# Mutations in a minibinder directed at NfuA

The binder covered a mostly helical surface on the 4Fe-4S-binding domain of NfuA, an Fe-S cluster biogenesis protein from Spirochaetota. This surface combined small and hydrophobic residues with polar and charged ones. All structures and binding effects described here were computed, and only experiments could confirm them.

Target sequence: MSEEINFDELSIVQKLRLIEDKLNQEVRPMLVLDGGDMEIVDLKEDEDGTLLLFIQYLGACNGCPSASTGTLMAIQQYLNVKISDRIEVIPVQ

Starting binder, 67 residues: QEEEEEEDEREEKKLAKIAKKLNKGEKEKIMRLFLFLLRVAKEEGNKRNVKKAERFLAIFKKKLKKN

Here is the predicted structure of the unmutated complex.
């Protein structure tokens, strides 16, 4: 009931918590099953209103930028579908 | 709307370039995520993202059948 809050009206901390909850519930379990994981490093809102979500991919193949990039592209689209089209995932080394 | 389509096409091309550098196991892991995403997008009624996920999946499905 009270969870019908407009995402765009949330504070940056509330936005991060919502994003983290969704990733922890639905995305990270899939990564862990495949021997990987991820960690949220930061969330920033730029001047255009784009939410820059900084994620570090954790996996056995740490030096495989193509694999981590592909995984992060899927995570971005998941967040765009479930939360907001304004979220852009930025990989962190 | 045209800007969104152009962005989707850029992302598709980027993923296609990445897919050429992936081994079979890496492709399978990423494909599982996009299959999950497709289901989520259908449940949300998000036609744009359903189409986007289907286009991304097509890139990997052809590569997996080569072997």
């Amino acid at each position: 009931m009270s969870e019908e809050i407009n995402f765009d009206e949330l504070s940056i901390v509330q936005k991060l918590r919502l994003i983290e909850d969704k990733l922890n519930q639905e995305v990270r379990p899939m990564l862990v099953l495949d021997g990987g994981d991820m960690e949220i490093v930061d969330l920033k809102e730029d001047e255009d209103g784009t939410l820059l979500l900084f994620i570090q991919y954790l996996g056995a193949c740490n030096g495989c930028p193509s694999a981590s990039t592909g995984t992060l592209m899927a995570i971005q689209q998941y967040l765009n579908v479930k939360i907001s089209d304004r979220i852009e995932v930025i990989p962190v080394q | 709307q045209e800007e969104e389509e152009e962005e989707d096409e850029r992302e598709e091309k980027k993923l296609a370039k990445i897919a050429k550098k992936l081994n079979k196991g890496e492709k399978e892991k990423i494909m599982r995520l996009f299959l999950f995403l497709l289901r989520v997008a259908k449940e949300e009624g998000n036609k744009r993202n359903v189409k986007k996920a289907e286009r991304f999946l097509a890139i990997f499905k052809k590569k997996l059948k080569k072997n």

The binder's first helix and the loop after it lay against target Ser66, Ala67, Thr69, Met73 and Gln76. Its second helix ran from target Ala67 to Lys82 and also reached target Glu26, Met30, Leu31 and Asp34. The third helix met target Gln77 and Val81. Each mutant was built on the running best, initially the starting binder, and compared with it.

## 1. Ala41→Val

Binder Ala41, in the second helix, rested against target Val81. With valine in its place, the binder was less likely to bind, by the model. No reliable complex emerged, and the mutation was dropped. The helices may approach too closely here to admit a larger side chain.

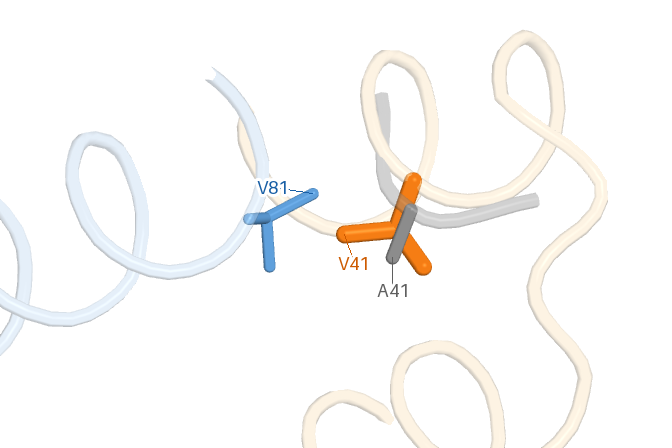
Ala41→Val beside target Val81, with the old side chain in gray, the new one in orange and target residues in blue. The close-ups each come from a single predicted structure, whose polar contacts are dashed; some don't hold up in repeat predictions, and the text doesn't count them.

## 2. Val40→Thr

The neighbouring binder residue, Val40, touched target Lys82. The mutation brought a predicted loss and was not kept. The mutant could not be placed on the target with confidence. Threonine has nearly the shape of valine but trades a methyl for a hydroxyl, which suggested that nonpolar character mattered here.

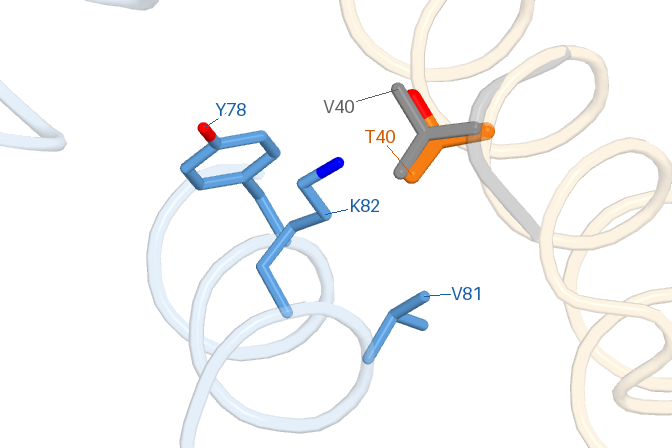
Val40→Thr with target Tyr78, Val81 and Lys82.

## 3. Glu26→Gln/Lys29→Gln/Ile30→Leu

Early in the binder's second helix, Glu26 touched target Ala67 and Ile30 lay on target Gly70. Binder Lys29 leaned on target Asp34 and hydrogen-bonded to its backbone. Predicted affinity was much higher for the triple mutant, which became the running best.

Both glutamines stayed against the same target residues, although the hydrogen bond was lost. Binder Leu30 covered target Gly70 and also reached Thr71. Leucine may have fitted this flat patch better, and it generally favors helices more than isoleucine does. The mutations came together, however, so none could be credited individually.

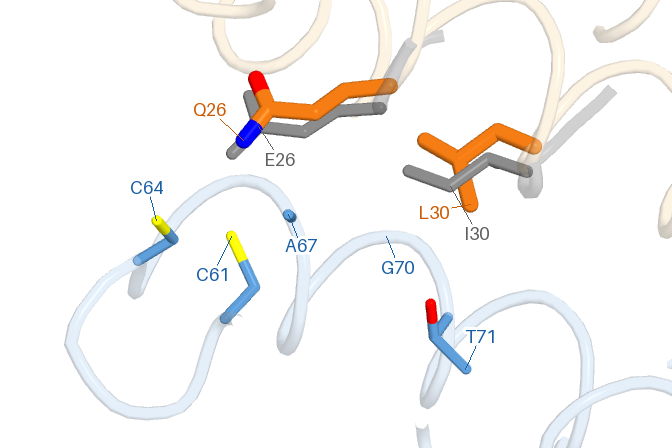
Glu26→Gln and Ile30→Leu near target Cys64, Ala67, Gly70 and Thr71.

## 4. Glu11→Thr/Val40→Ile/Phe56→Val

In the running best, binder Glu11 in the first helix grazed target Met73 and Gln76. Binder Val40 now sat against target Tyr78, and Phe56 in the third helix lay on target Gln77. The modelled interaction became much weaker, and the mutant was set aside.

Binder Ile40 still met target Tyr78, but Thr11 only brushed target Met73 and Val56 scarcely reached target Gln77. Binder Ile18 gained target Gly70, while Ala41 and Glu44 came away from target Val81. Loosening at that end of the interface was a plausible cause, though it could not be traced to one mutation.

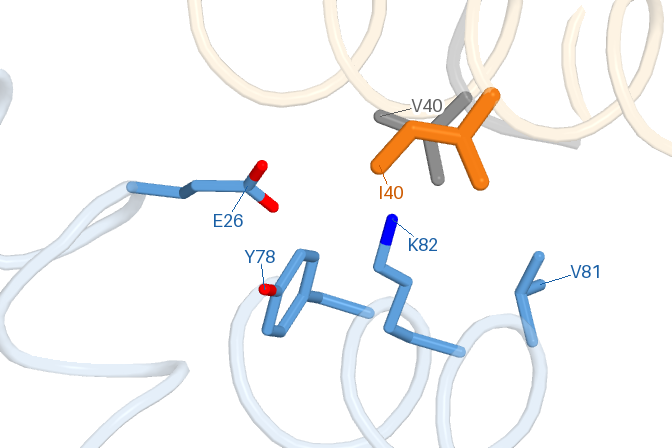
Val40→Ile with target Glu26, Tyr78, Val81 and Lys82.

## 5. Glu11→Tyr/Phe36→Arg/Lys52→Asn

Binder Phe36, in the second helix, nestled against target Glu26, Met30 and Tyr78. Binder Lys52 in the third helix touched target Gln77, and Glu11 lay at the edge of the interface. A large predicted loss followed, and the mutant was discarded. It had no dependable bound structure. Replacing an aromatic ring with a charge beside methionine and tyrosine could have been costly, but the other mutations may also have contributed.

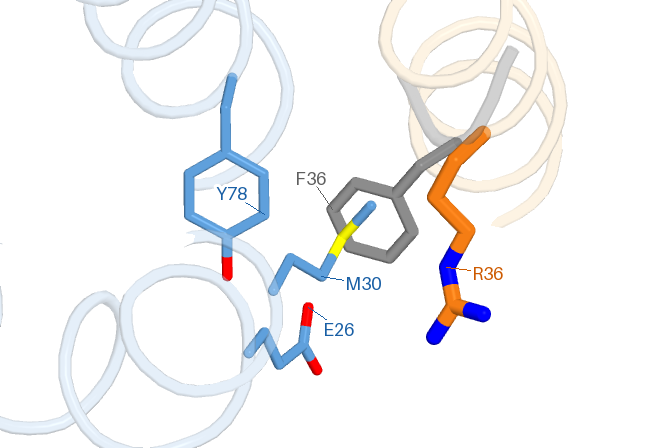
Phe36→Arg, laid onto the earlier design's pose, with target Glu26, Met30 and Tyr78.

## 6. Ile18→His/Leu22→Trp/Leu37→Arg

Binder Ile18 in the first helix covered target Ser66 and Thr69, and Leu22 in the loop covered target Ser66 and Ala67. Binder Leu37 in the second helix lay against target Gln77 and Tyr78. By the model, this mutant was far less likely to bind, so the running best stood. Its position on the target was uncertain. Polar, bulky or charged groups had replaced aliphatic ones, and any of them might have disrupted close packing.

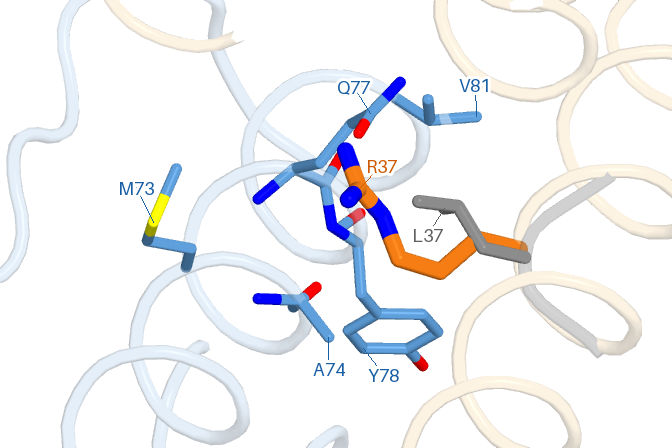
Leu37→Arg, laid onto the earlier design's pose, with target Ala74, Gln77, Tyr78 and Val81.

## 7. Val40→Lys

This mutation replaced the binder valine lying against target Tyr78. Predicted affinity was much lower, and valine was retained. Binder Lys40 formed a salt bridge with target Glu26 but no longer rested on the tyrosine. An exposed ion pair competes with water and apparently did not repay the lost packing. As with threonine, a polar side chain seemed poorly suited to this position.

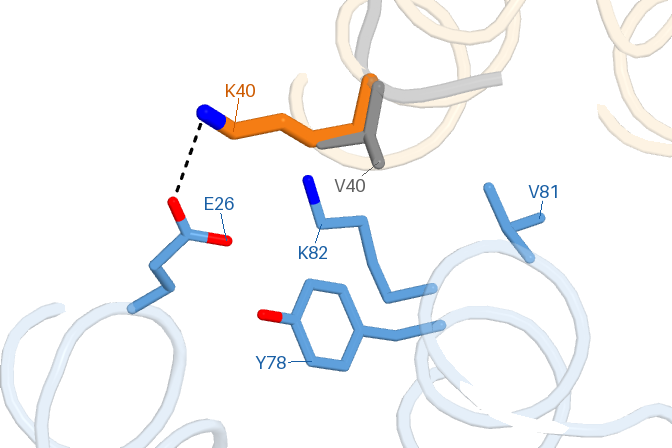
Val40→Lys with target Glu26, Tyr78, Val81 and Lys82.

## 8. Leu30→Phe

Binder Leu30 lay over target Gly70 and Thr71. Phenylalanine made the modelled interaction far weaker and was not adopted. No convincing complex was obtained. Glycine lets a partner approach the target backbone closely, and a rigid ring may have fitted that narrow gap less well than leucine.

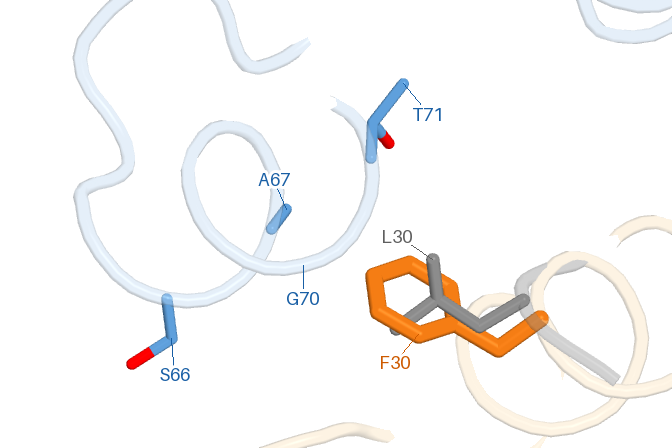
Leu30→Phe with target Ser66, Ala67, Gly70 and Thr71.

## 9. Arg32→Tyr

Binder Arg32, in the second helix, formed a salt bridge with target Asp34. The result was a predicted loss, and arginine stayed. Binder Tyr32 settled against target Met30, but the ion pair was gone. Pairing with the aspartate was probably worth more here than added nonpolar contact.

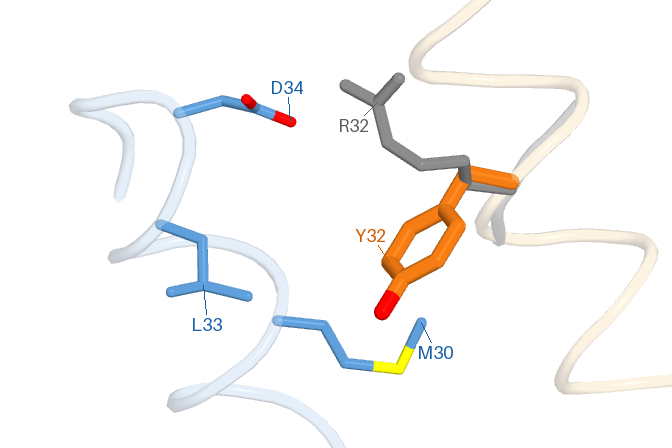
Arg32→Tyr with target Met30, Leu33 and Asp34.

## 10. Ala41→Phe

An aromatic ring replaced the binder methyl group facing target Val81. Predicted affinity was lower, and the mutation was not carried forward. Binder Phe41 touched both Gln77 and Val81 of the target, but binder Leu33 lost target Leu31 and binder Leu37 lost target Gln77. The ring may have wedged the helices apart, consistent with the limited room suggested by valine.

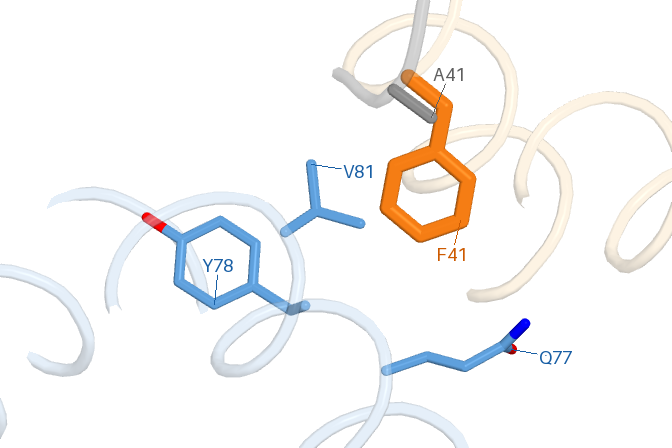
Ala41→Phe with target Gln77, Tyr78 and Val81.

## 11. Ile18→Glu/Leu30→Lys/Phe56→Tyr

Binder Ile18 touched target Ser66 and Thr69, Leu30 touched target Gly70 and Thr71, and Phe56 touched target Gln77. The model made this combination much less likely to bind, and it was dropped. No binding arrangement could be assigned reliably. Burying charges against uncharged target residues would be expensive, although the individual effects were not separated.

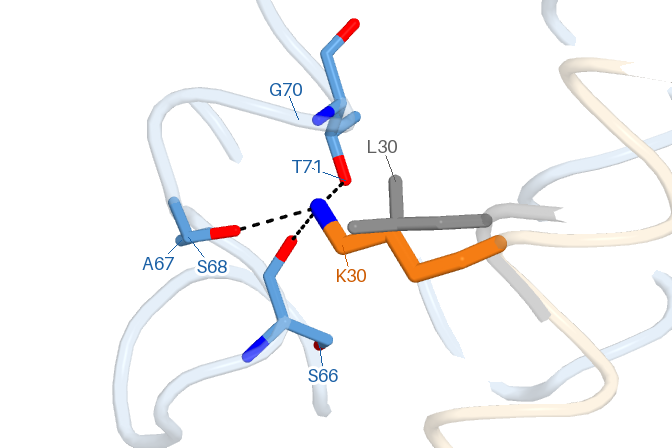
Leu30→Lys with target Ser66, Ala67, Gly70 and Thr71.

## 12. Leu33→Ala

Binder Leu33, midway along the second helix, sat among target Met30, Leu31, Thr71 and Ala74. Shortening it caused a large predicted loss, so leucine remained. The mutant lacked a well-defined bound position. Alanine probably left a cavity where a larger side chain had bridged two target helices.

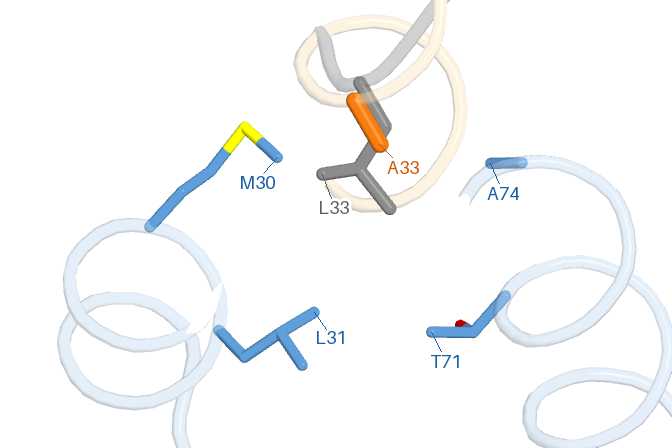
Leu33→Ala with target Met30, Leu31, Thr71 and Ala74.

## 13. Phe34→Met

Next along the binder helix, Phe34 covered target Ala74. The modelled interaction weakened sharply, and the mutation was discarded. The predicted complex was too uncertain to interpret. Methionine is also hydrophobic, so the flat, rigid shape of the ring may have been what mattered over this small target residue.

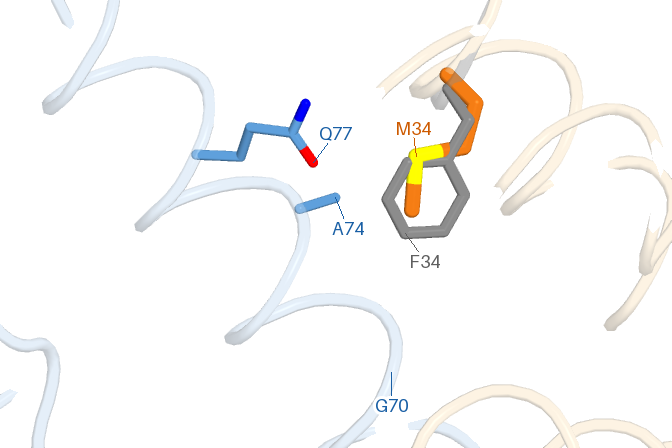
Phe34→Met with target Gly70, Ala74 and Gln77.

## 14. Asn49→His

Binder Asn49, in the third helix, touched target Val81 and made a backbone hydrogen bond with target Gln77. Histidine gave a predicted gain, and this mutant became the running best. Binder His49 preserved those interactions, added packing against target Gln77 and hydrogen-bonded to target Asp85. Its ring probably suited this edge of the site by offering both a packing face and a hydrogen-bond donor.

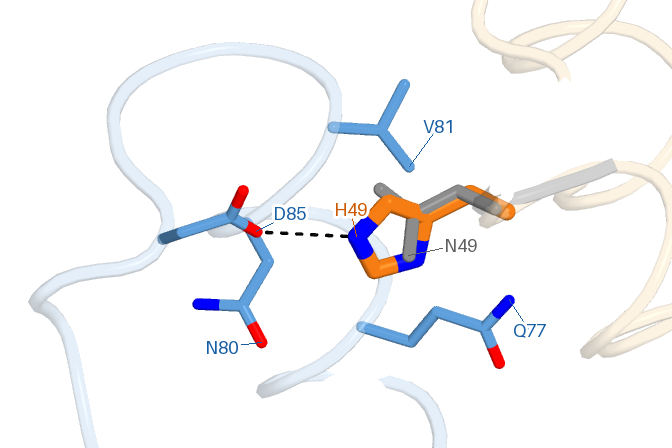
Asn49→His with target Gln77, Asn80, Val81 and Asp85.

## 15. Ala53→Arg

One helical turn further along the binder, Ala53 made only marginal contact with target Gln77. Predicted affinity was far lower with arginine, which was not kept. The model found no trustworthy placement for the mutant. The slight original contact did not explain so large an effect, although a long, charged side chain could have crowded the interface or the binder's own helices.

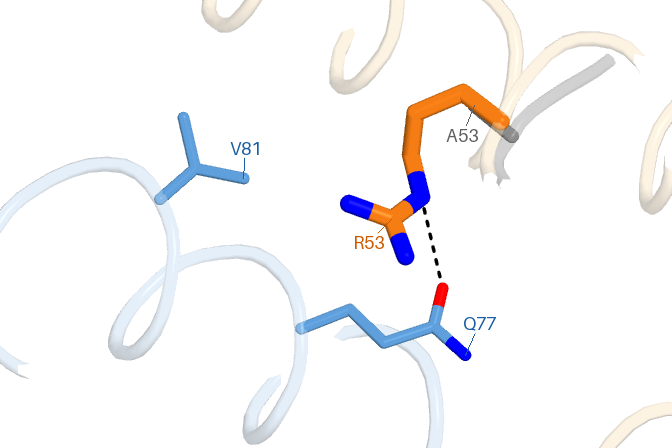
Ala53→Arg with target Gln77 and Val81.

## 16. Lys21→Glu/Leu33→Tyr/Phe34→Tyr

Binder Lys21, ending the first helix, brushed target Ser66. Binder Leu33 occupied the space among target Met30, Leu31, Thr71 and Ala74, and Phe34 lay on that same alanine. Predicted affinity was essentially unchanged, and the running best was retained.

Binder Glu21 rested on target Ser66 and hydrogen-bonded to it, while Tyr34 still covered target Ala74. Binder Tyr33 lost the alanine but kept its other partners, and both it and binder Gln29 hydrogen-bonded to target Asp34. Meanwhile, binder Leu15 left target Met73, and His49 lost its backbone hydrogen bond with target Gln77. These changes may have cancelled out. In this combination, tyrosine seemed to preserve the bulk needed at binder position 33 and the ring at 34.

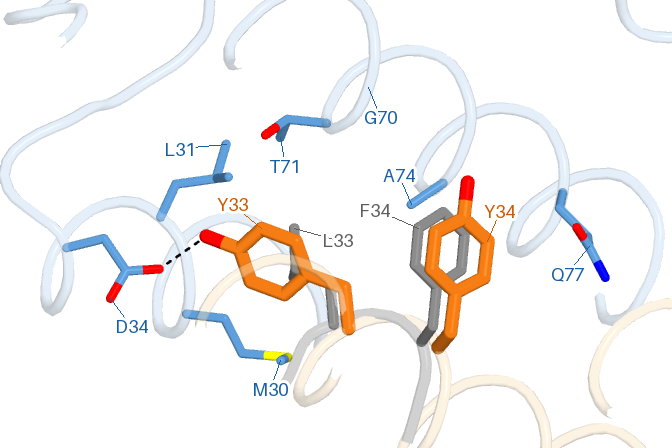
Leu33→Tyr and Phe34→Tyr with target Met30, Leu31, Asp34, Thr71 and Ala74.

## 17. Leu22→Tyr/Leu30→Phe/Glu44→Ser

Binder Leu22 covered target Ser66 and Ala67, and Leu30 lay at target Gly70 and Thr71. Late in the binder's second helix, Glu44 touched target Val81 and Lys82, forming a salt bridge with the lysine. The mutant was far less likely to bind, by the model, and was set aside.

Binder Tyr22 kept the old packing and added hydrogen bonds to the backbone of target Ser66 and Gly70. However, binder Phe30 no longer reached target Thr71, and Ser44 lost the salt bridge and only grazed target Val81. Binder Val40 gained that valine as Ala41 lost it, and binder Gln26 left target Ala67. Leu30→Phe had been damaging alone and probably contributed again, perhaps along with the missing ion pair.

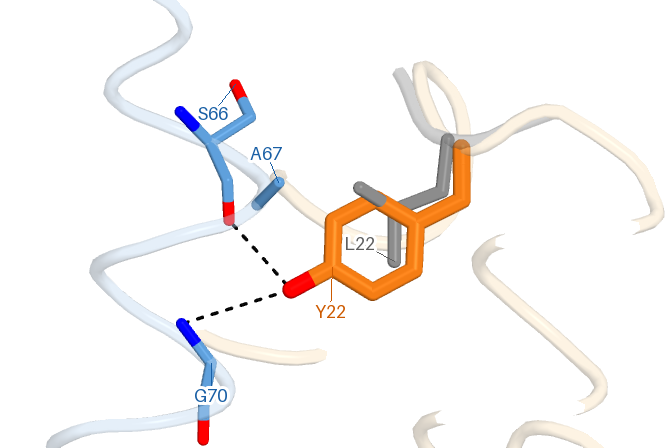
Leu22→Tyr with target Ser66, Ala67 and Gly70.

## 18. Leu37→Val

In the running best, binder Leu37 touched target Ala74, Gln77 and Tyr78. The modelled interaction grew stronger with valine, and the mutation was kept. Binder Val37 gave up the alanine but stayed against the other residues. Binder Phe34 gained target Met73 and Phe56 packed against target Gln77, while Leu30 lost target Thr71. A shorter side chain that was still nonpolar may have let the neighbouring rings settle closer.

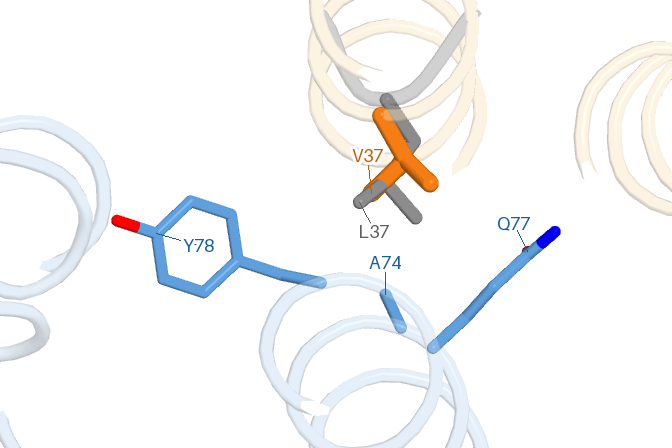
Leu37→Val with target Ala74, Gln77 and Tyr78.

## The final design

The best design overall carried Glu26→Gln/Lys29→Gln/Ile30→Leu/Leu37→Val/Asn49→His. Its predicted affinity was much higher than that of the starting binder, and its interface was modelled with confidence. That interface also included a salt bridge between binder Arg48 and target Asp85.

Final sequence: QEEEEEEDEREEKKLAKIAKKLNKGQKEQLMRLFLFVLRVAKEEGNKRHVKKAERFLAIFKKKLKKN

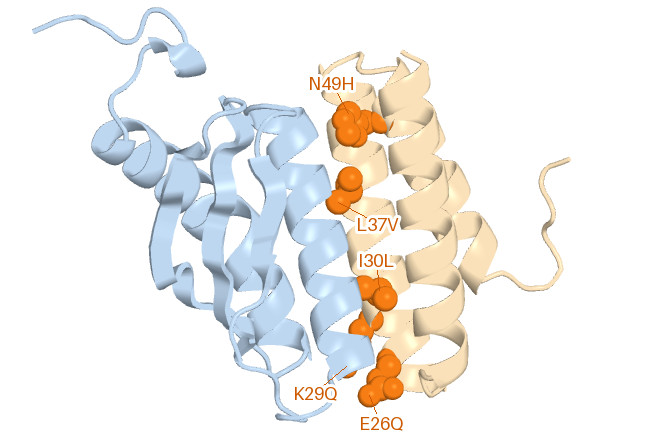
The final complex, with the target in pale blue, the binder in pale orange and the side chains that differ from the start as orange spheres.

## What the predictions favored at this surface

The predictions favored a closely fitted, nonpolar face on the binder's second helix. Binder position 33 called for a large side chain against target Met30, Leu31 and Thr71, and position 34 for an aromatic ring over target Ala74. Compact residues did best further along, with valine at binder positions 37 and 40 beside target Tyr78 and alanine at 41 against target Val81. Leucine at binder position 30 suited target Gly70, though its benefit was seen only together with glutamines at 26 and 29. Binder Ile18, Leu22, Phe36 and Phe56 completed the packing, but were changed only in combinations.

Around this core, the model favored polar partners for the target's charges: binder Arg32 for target Asp34, His49 for target Asp85 and, less certainly, Glu44 for target Lys82. It disfavored enlarging binder Ala41, placing arginine at 53 or phenylalanine at 30, shrinking Leu33, removing the ring at 34 and putting polar or charged groups at 40. New salt bridges and hydrogen bonds brought no predicted gain in mutants that gave up existing packing.